Side-chain swaps in a nanobody against a lysozyme-like protein

The starting design is a nanobody that sets its CDR loops against a helix of the target, a lysozyme 1-like protein from a deuterostome, and against the target's neighbouring C-terminus. All structures and changes in binding here come from prediction, with nothing measured.

Target: MMKTTVWFVAVLFACVLHESSSTAYEDCVDCICQVESNCRVPRPLCHRDGGSDSCGPYQIKYAYWLDARLRGGNLRGDWRTCARSPRCSRRAVRGYMDRYATRRRLGRQPTCEDWARIHNGGPNGYRRASTLAYWRRVQNCL

Starting nanobody: QVQLVESGGGLVQPGRSLRLSCAASGYSVSSYSMAWYRQAPGKQRELVASILRAGNTKYADSVKGRFTISRDNGKNTVYLQMNSLKPEDTAVYYCNVRFYDYWGQGTQVTVSS

Computed backbone of the complex, before any changes:
């Protein structure tokens, strides 16, 4: 009797957590684009940032885009074409987070803080003090 | 085609209440963050309230405790309940898909003695 009840509760809990992560992720990514560009395609498309170009509504660098491709997302065309496209650049963000914002690397489920700080500071951005100001801007958008 | 249609505006005395509605078509209001903005004559459009996909709400300081944003997914409609209205709340109120360039036509709210 007790074992059957435990099984049903565990299954329901897992389903709820999965759905919450999905909506929390999408709200977070909207705020990342807001912080980067007001969710607009910039003119000019790219800005010099730390010795390389960041392009499009999500201000994606070439290395970021390349890492996103290695985990698979349907990233069509070249880097700048993908970065200009809101749809393609969101797939690139998803691919980057699938690579670096993982339960294995973080030791827990990722949060918007993790996604924002990784977007700003790269694979280890979630633990770098230099990404906290960026996170506060994203957090203020939520 | 995405459409947002605001309604419920009007002329009311200070201290009264109004409920604005934003009926959406061409998309689901649960799939995006939604917002109410307002614009008084000669002023910039300002954010009044927003509701995230996850349901979190946010308000301008000038309306906190008086206004409430809500969403009815079954009716595909977003609401703004406006209580304790003041003359400074007089504006055209716009519904918006937050972070996107999709706006309603606006509804006039006038608060005057």
């Amino acid at each position: 009797m007790m074992k059957t009840t435990v099984w049903f509760v565990a299954v329901l809990f897992a389903c709820v957590l999965h759905e919450s992560s999905s909506t929390a992720y999408e709200d977070c990514v909207d705020c990342i684009c807001q912080v980067e560009s007001n969710c607009r395609v910039p003119r000019p498309l790219c800005h010099r940032d730390g010795g390389s170009d960041s392009c499009g509504p999500y201000q994606i660098k070439y290395a970021y885009w390349l890492d996103a491709r290695l985990r698979g997302g349907n990233l069509r065309g070249d880097w700048r074409t993908c970065a200009r496209s809101p749809r393609c650049s969101r797939r690139a963000v998803r691919g980057y987070m699938d690579r670096y914002a993982t339960r294995r690397r973080l030791g827990r489920q990722p949060t918007c803080e993790d996604w924002a700080r990784i977007h700003n500071g790269g694979p280890n951005g979630y633990r770098r003090a230099s990404t906290l100001a960026y996170w506060r801007r994203v957090q203020n958008c939520l | 085609q995405v459409q947002l249609v605001e309604s419920g505006g009007g002329l009311v005395q200070p201290g009264r209440s109004l409920r604005l509605s934003c009926a959406a078509s061409g998309y689901s209001v649960s799939s995006y963050s939604m917002a109410w903005y307002r614009q008084a004559p000669g002023k910039q459009r300002e954010l009044v309230a927003s509701i995230l996909r996850a349901g979190n709400t946010k308000y301008a300081d000038s309306v906190k405790g008086r206004f409430t944003i809500s969403r009815d997914n079954g009716k595909n409609t977003v609401y703004l309940q406006m209580n304790s209205l003041k003359p400074e709340d007089t504006a055209v109120y716009y519904c918006n898909v937050r972070f996107y360039d999709y706006w309603g036509q606006g509804t006039q709210v006038t608060v005057s003695s």

Numbering runs sequentially along each chain and follows no antibody scheme. The binder's CDR1 and CDR2 gather around target D27, with CDR2 also reaching the target's tail, N140 to L142. CDR3 lies further along the helix, by target D30 and Q34. Each mutant is compared with the parent, meaning the best design so far.

We begin with L52W, in CDR2, where the binder's leucine rests on target D27 and L142. Predicted affinity worsens greatly. Tryptophan keeps those neighbours and adds target C141, so lost contact is no explanation; the double ring may be too bulky to sit comfortably.

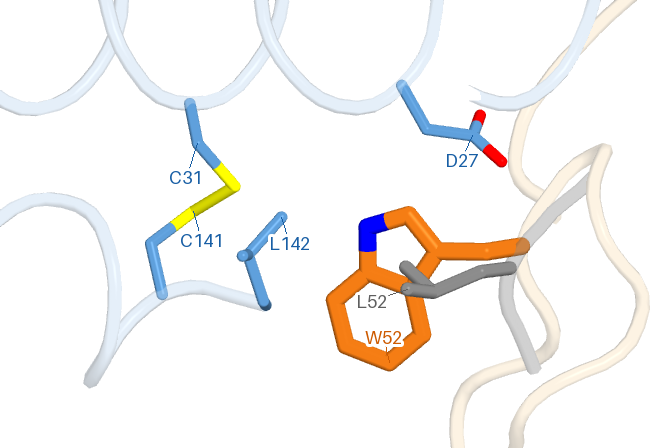
L52W near target D27, C141 and L142, with the old side chain gray, the new one orange and target residues blue. Here and below, any dashes link polar atoms that lie close in one sampled model; the discussion ignores those that don't recur across predictions.

Binder F99, in CDR3, lies against target D30, Q34, C39 and C141. If you make F99W, predicted binding goes down. Tryptophan covers the same patch and hydrogen-bonds to Q34, but binder S33 and R98 lose their hydrogen bonds to target D27 and the C141 backbone. The larger ring may nudge the surrounding interface out of place.

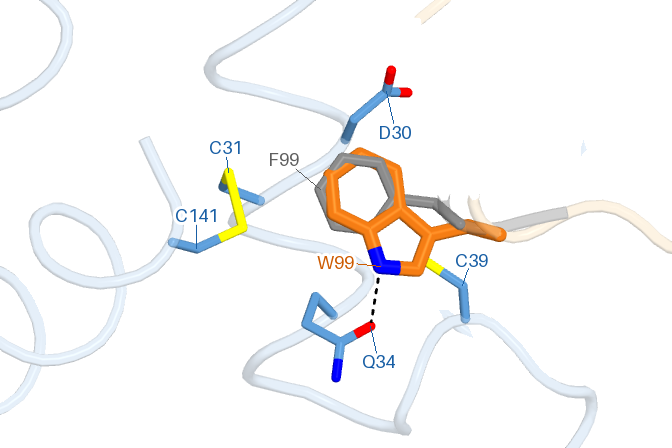
F99W beside target D30, Q34, C39 and C141.

In CDR1, binder S33 hydrogen-bonds to target D27. If S33A is applied, binding is expected to rise. Alanine only grazes D27. Possibly the serine's bond does not repay the cost of stripping water from its hydroxyl, since D27 already has other partners. S33A joins the parent.

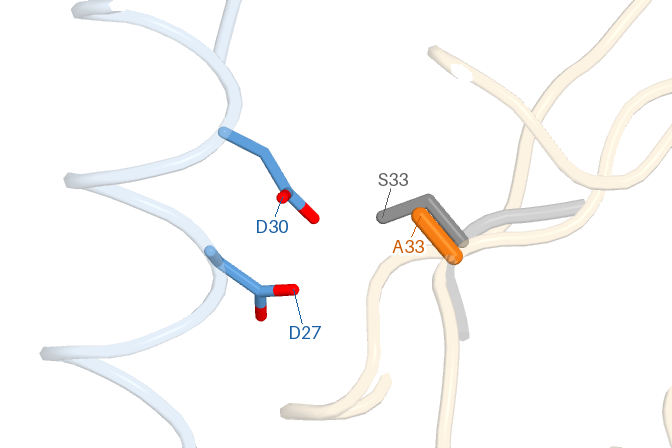
S33A beside target D27 and D30.

L52K puts a charge in place of the leucine touching target D27 and L142. It is a large predicted loss for binding. Lysine keeps both contacts and hydrogen-bonds to the target's C141 backbone, while binder R98 loses its bond there. No salt bridge with D27 appears, so the charge may be partly buried without compensation.

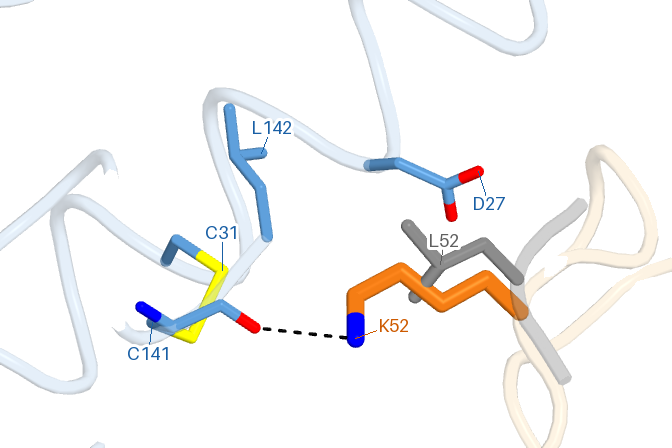
L52K among target D27, C141 and L142.

K58Y replaces the CDR2 lysine that hydrogen-bonds to the backbone of target N140. Modelled affinity falls steeply. The mutant has no reliable placement on the target, so its contacts cannot be read. Tyrosine may be unable to reproduce the reach of lysine's flexible, charged tip.

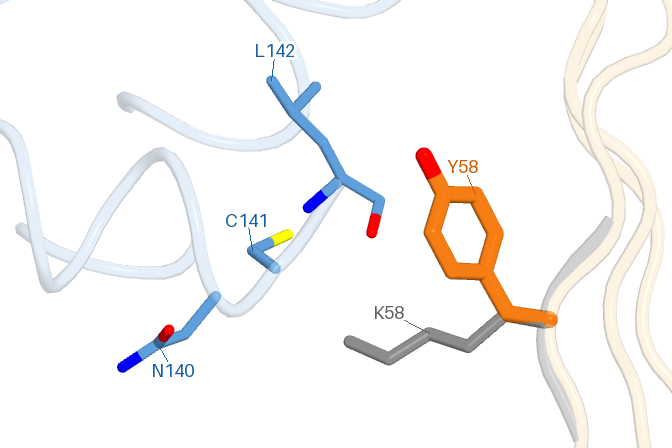
K58Y laid onto the parent's pose, near target N140, C141 and L142.

L52D+R53T+K58V alters much of CDR2. Besides the L52 and K58 contacts just described, it involves binder R53, which lies along target T23, E26 and D27, hydrogen-bonds to the E26 backbone and forms salt bridges with D27 and D30. Make these swaps and predicted binding drops sharply. No convincing pose emerges. Removing positive charge and adding negative charge beside an acidic helix is a plausible cause, but the swaps cannot be judged separately.

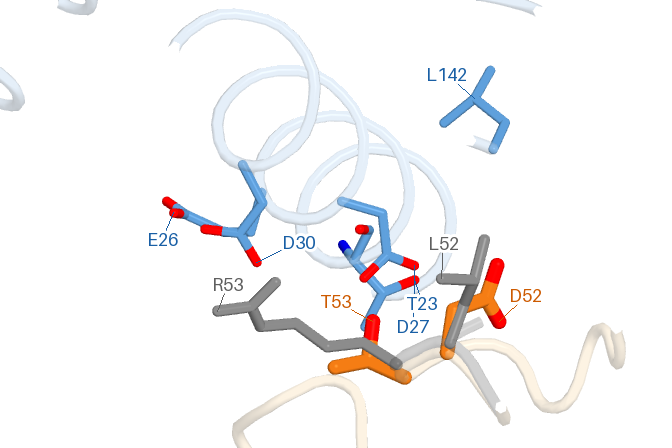
R53T and L52D laid onto the parent's pose, near target E26, D27, D30 and L142.

K58V alone changes only the binder lysine bonded to target N140. With this swap, binding is expected to fall a long way. Again the placement is uncertain. Valine is short and has no side-chain donor; together with the tyrosine result, this suggests that the lysine helps anchor the target's tail.

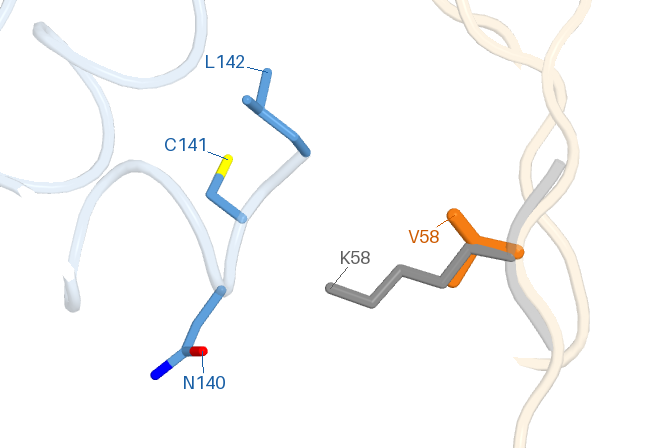
K58V laid onto the parent's pose, near target N140, C141 and L142.

L52H+A54Y+F99K changes the binder's leucine on target L142, its phenylalanine on the C39 and C141 patch, and A54, whose backbone hydrogen-bonds to target D27. The combination is a heavy loss for predicted binding. It yields no dependable pose. Making hydrophobic contacts more polar could be responsible, as could the extra bulk at position 54.

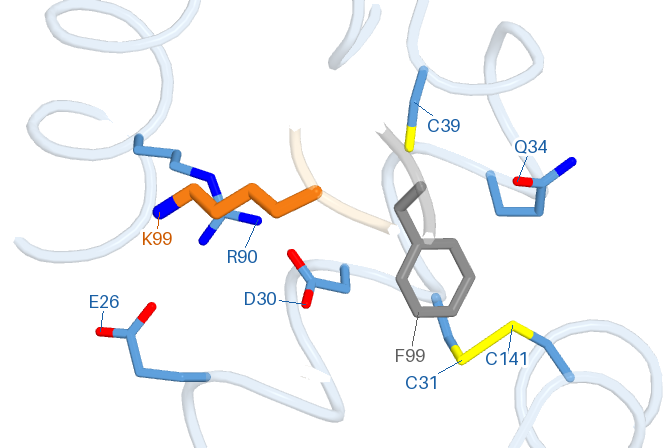
F99K laid onto the parent's pose, near target D30, Q34, C39 and C141.

L52H+A54T+F99D revisits the same binder positions and their contacts around target D27, C39 and L142. Predicted affinity is much worse. The binding arrangement is again unresolved. Aspartate would bring a negative charge near target D30, a likely repulsion, though either other swap could contribute.

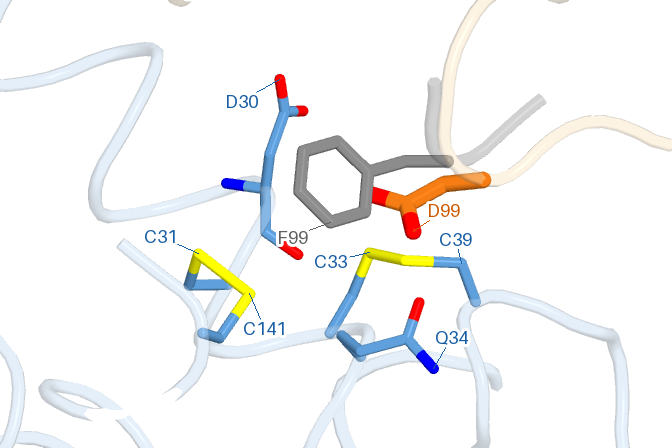
F99D laid onto the parent's pose, near target D30, Q34, C39 and C141.

R53F exchanges the binder arginine paired with target D27 and D30 for an aromatic ring. If you make this swap, computed binding plunges. No trustworthy pose remains. Phenylalanine could offer packing but cannot form salt bridges, which points to the importance of charge here.

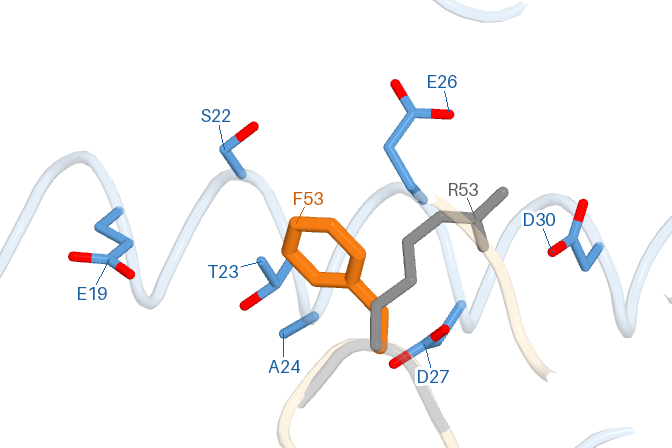
R53F laid onto the parent's pose, near target T23, E26, D27 and D30.

L52F returns to the binder leucine on target D27 and L142. If it is applied, binding is predicted to go up. Phenylalanine keeps those contacts and reaches target C31. A single nonpolar ring seems to fill the space better than leucine, without tryptophan's bulk or lysine's charge. Binder R98 loses its bond to target C141 here too, so that loss alone probably does not explain the earlier declines. L52F joins S33A in the parent.

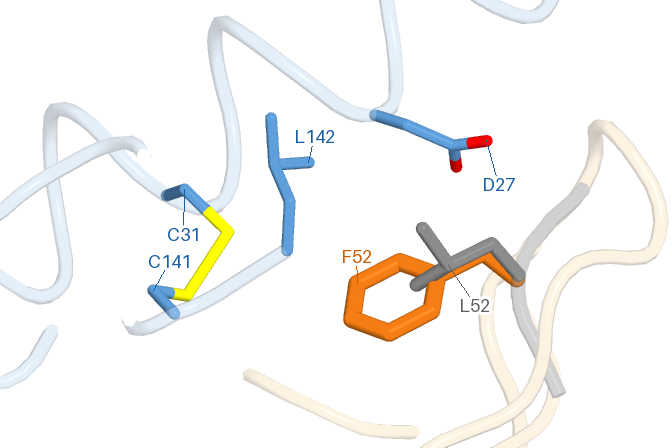
L52F among target D27, C31, C141 and L142.

R53P affects both the binder arginine's salt bridges and its backbone hydrogen bond to target D27. It is a major predicted loss for binding. The mutant cannot be placed with confidence. Proline lacks both the charge and a backbone NH, and it may also distort CDR2.

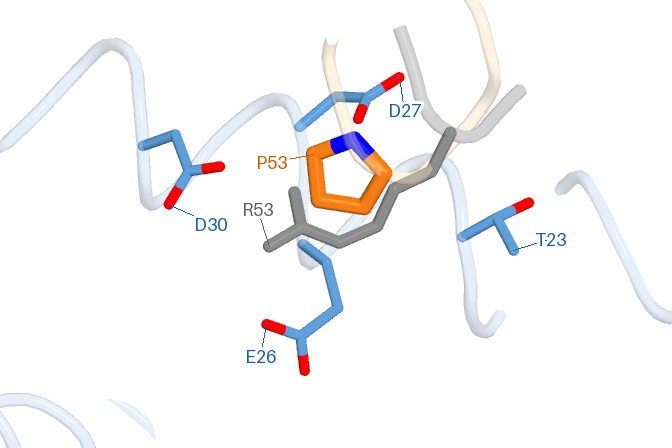
R53P near target T23, E26, D27 and D30.

A54Y is now tested alone, at the binder alanine that meets target D27 through its backbone. Modelled affinity worsens markedly. The backbone bond survives and tyrosine gains nothing new, so the contacts do not account for the drop. There may simply be too little room for a large ring.

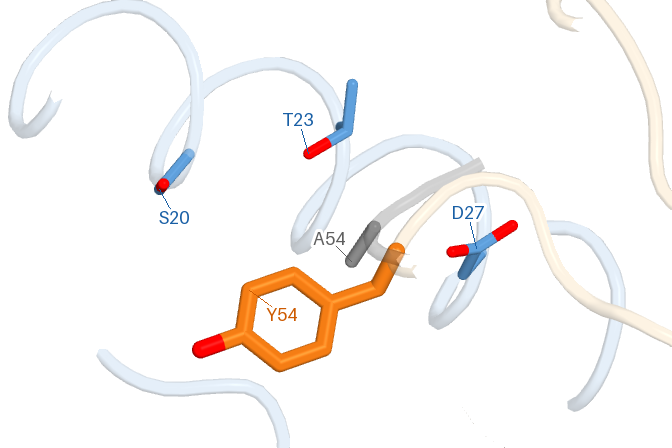
A54Y near target S20, T23 and D27.

A54M+F99L+Y100G changes that same alanine, the phenylalanine on the target's C39 and C141 patch, and CDR3's Y100, which only brushes target D30 and R90. With these swaps, predicted binding goes far down. No pose is credible. Methionine might crowd position 54, or the smaller CDR3 residues might leave the patch uncovered; this mutant cannot distinguish the two.

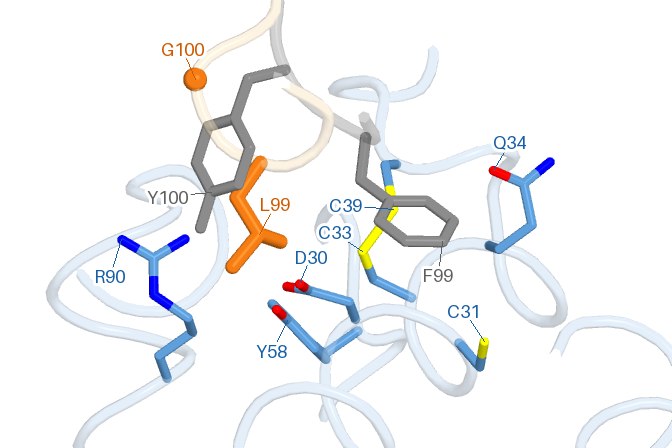
F99L and Y100G laid onto the parent's pose, near target D30, Q34, C39 and R90.

R53L puts an aliphatic side chain in place of the binder arginine bridging target D27 and D30. If it is applied, binding is expected to decline severely. The pose shifts. Leucine still touches target T23, E26 and D27 and keeps the backbone bond to D27, but the salt bridges and the bond to E26 are gone. Packing alone appears insufficient here.

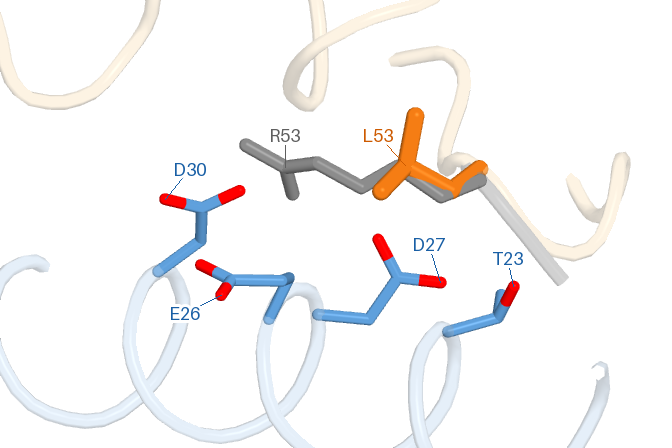
R53L beside target T23, E26, D27 and D30.

R98F+F99L+Y100G rewrites CDR3, where the parent's R98 just skims target Q34, F99 covers D30, Q34, C39 and C141, and Y100 makes little contact. The combination is a predicted gain for binding. The nanobody settles differently: F98 takes over target D30, Q34 and C39, while L99 lies against C33, C39, P57 and P86. G100 has no persistent contact. Binder F52 gains target C141, and K58 gains L142. Broader hydrophobic coverage is a likely reason, though no single swap can be credited. F99L+Y100G also appeared in the much poorer A54M mutant, so its effect seems to depend on the accompanying changes. All three swaps are kept.

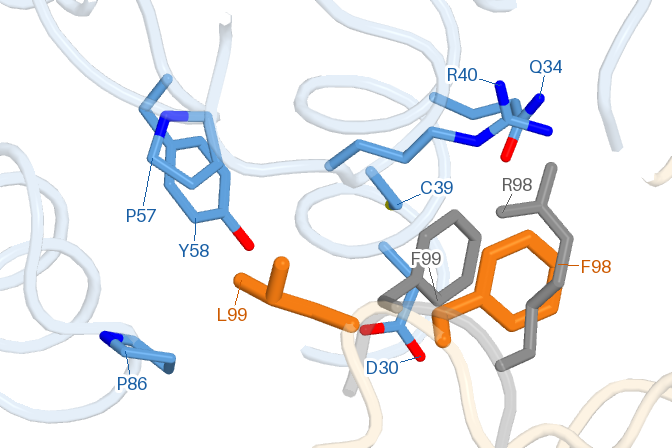
R98F and F99L, with the old binder laid onto the new pose, near target D30, Q34, C39, P57 and P86.

The best design overall is S33A+L52F+R98F+F99L+Y100G, predicted to bind far better than the start, with a confidently modelled interface. Its framework also takes part, with L47 against target Q34 and the R45 backbone hydrogen-bonded to target R40.

Final nanobody: QVQLVESGGGLVQPGRSLRLSCAASGYSVSSYAMAWYRQAPGKQRELVASIFRAGNTKYADSVKGRFTISRDNGKNTVYLQMNSLKPEDTAVYYCNVFLGDYWGQGTQVTVSS

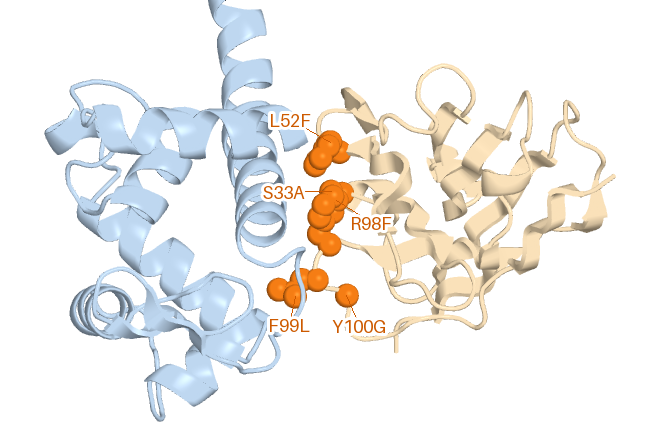
The final complex, with the target pale blue, the binder pale orange and side chains that differ from the start as orange spheres.

The predictions favor a binder with charged anchors beside well-fitted hydrophobic groups. Keep arginine at binder position 53 for target D27 and D30, and lysine at 58 for target N140. Use phenylalanine at 52 to cover target C31, C141 and L142, and alanine at 33 and 54, close to D27. In CDR3, the favored arrangement is F98, L99 and G100 together, spreading nonpolar contact from target Q34 and C39 toward P57 and P86.

The same predictions argue against uncharged replacements at binder positions 53 and 58, lysine at 52, tryptophan at 52 or 99, and tyrosine at 54. Charged residues at 99 also look unpromising, though they appear only in combinations. An extra hydrogen bond is no guarantee of better predicted binding on this surface, where the size and charge of each side chain seem to matter more.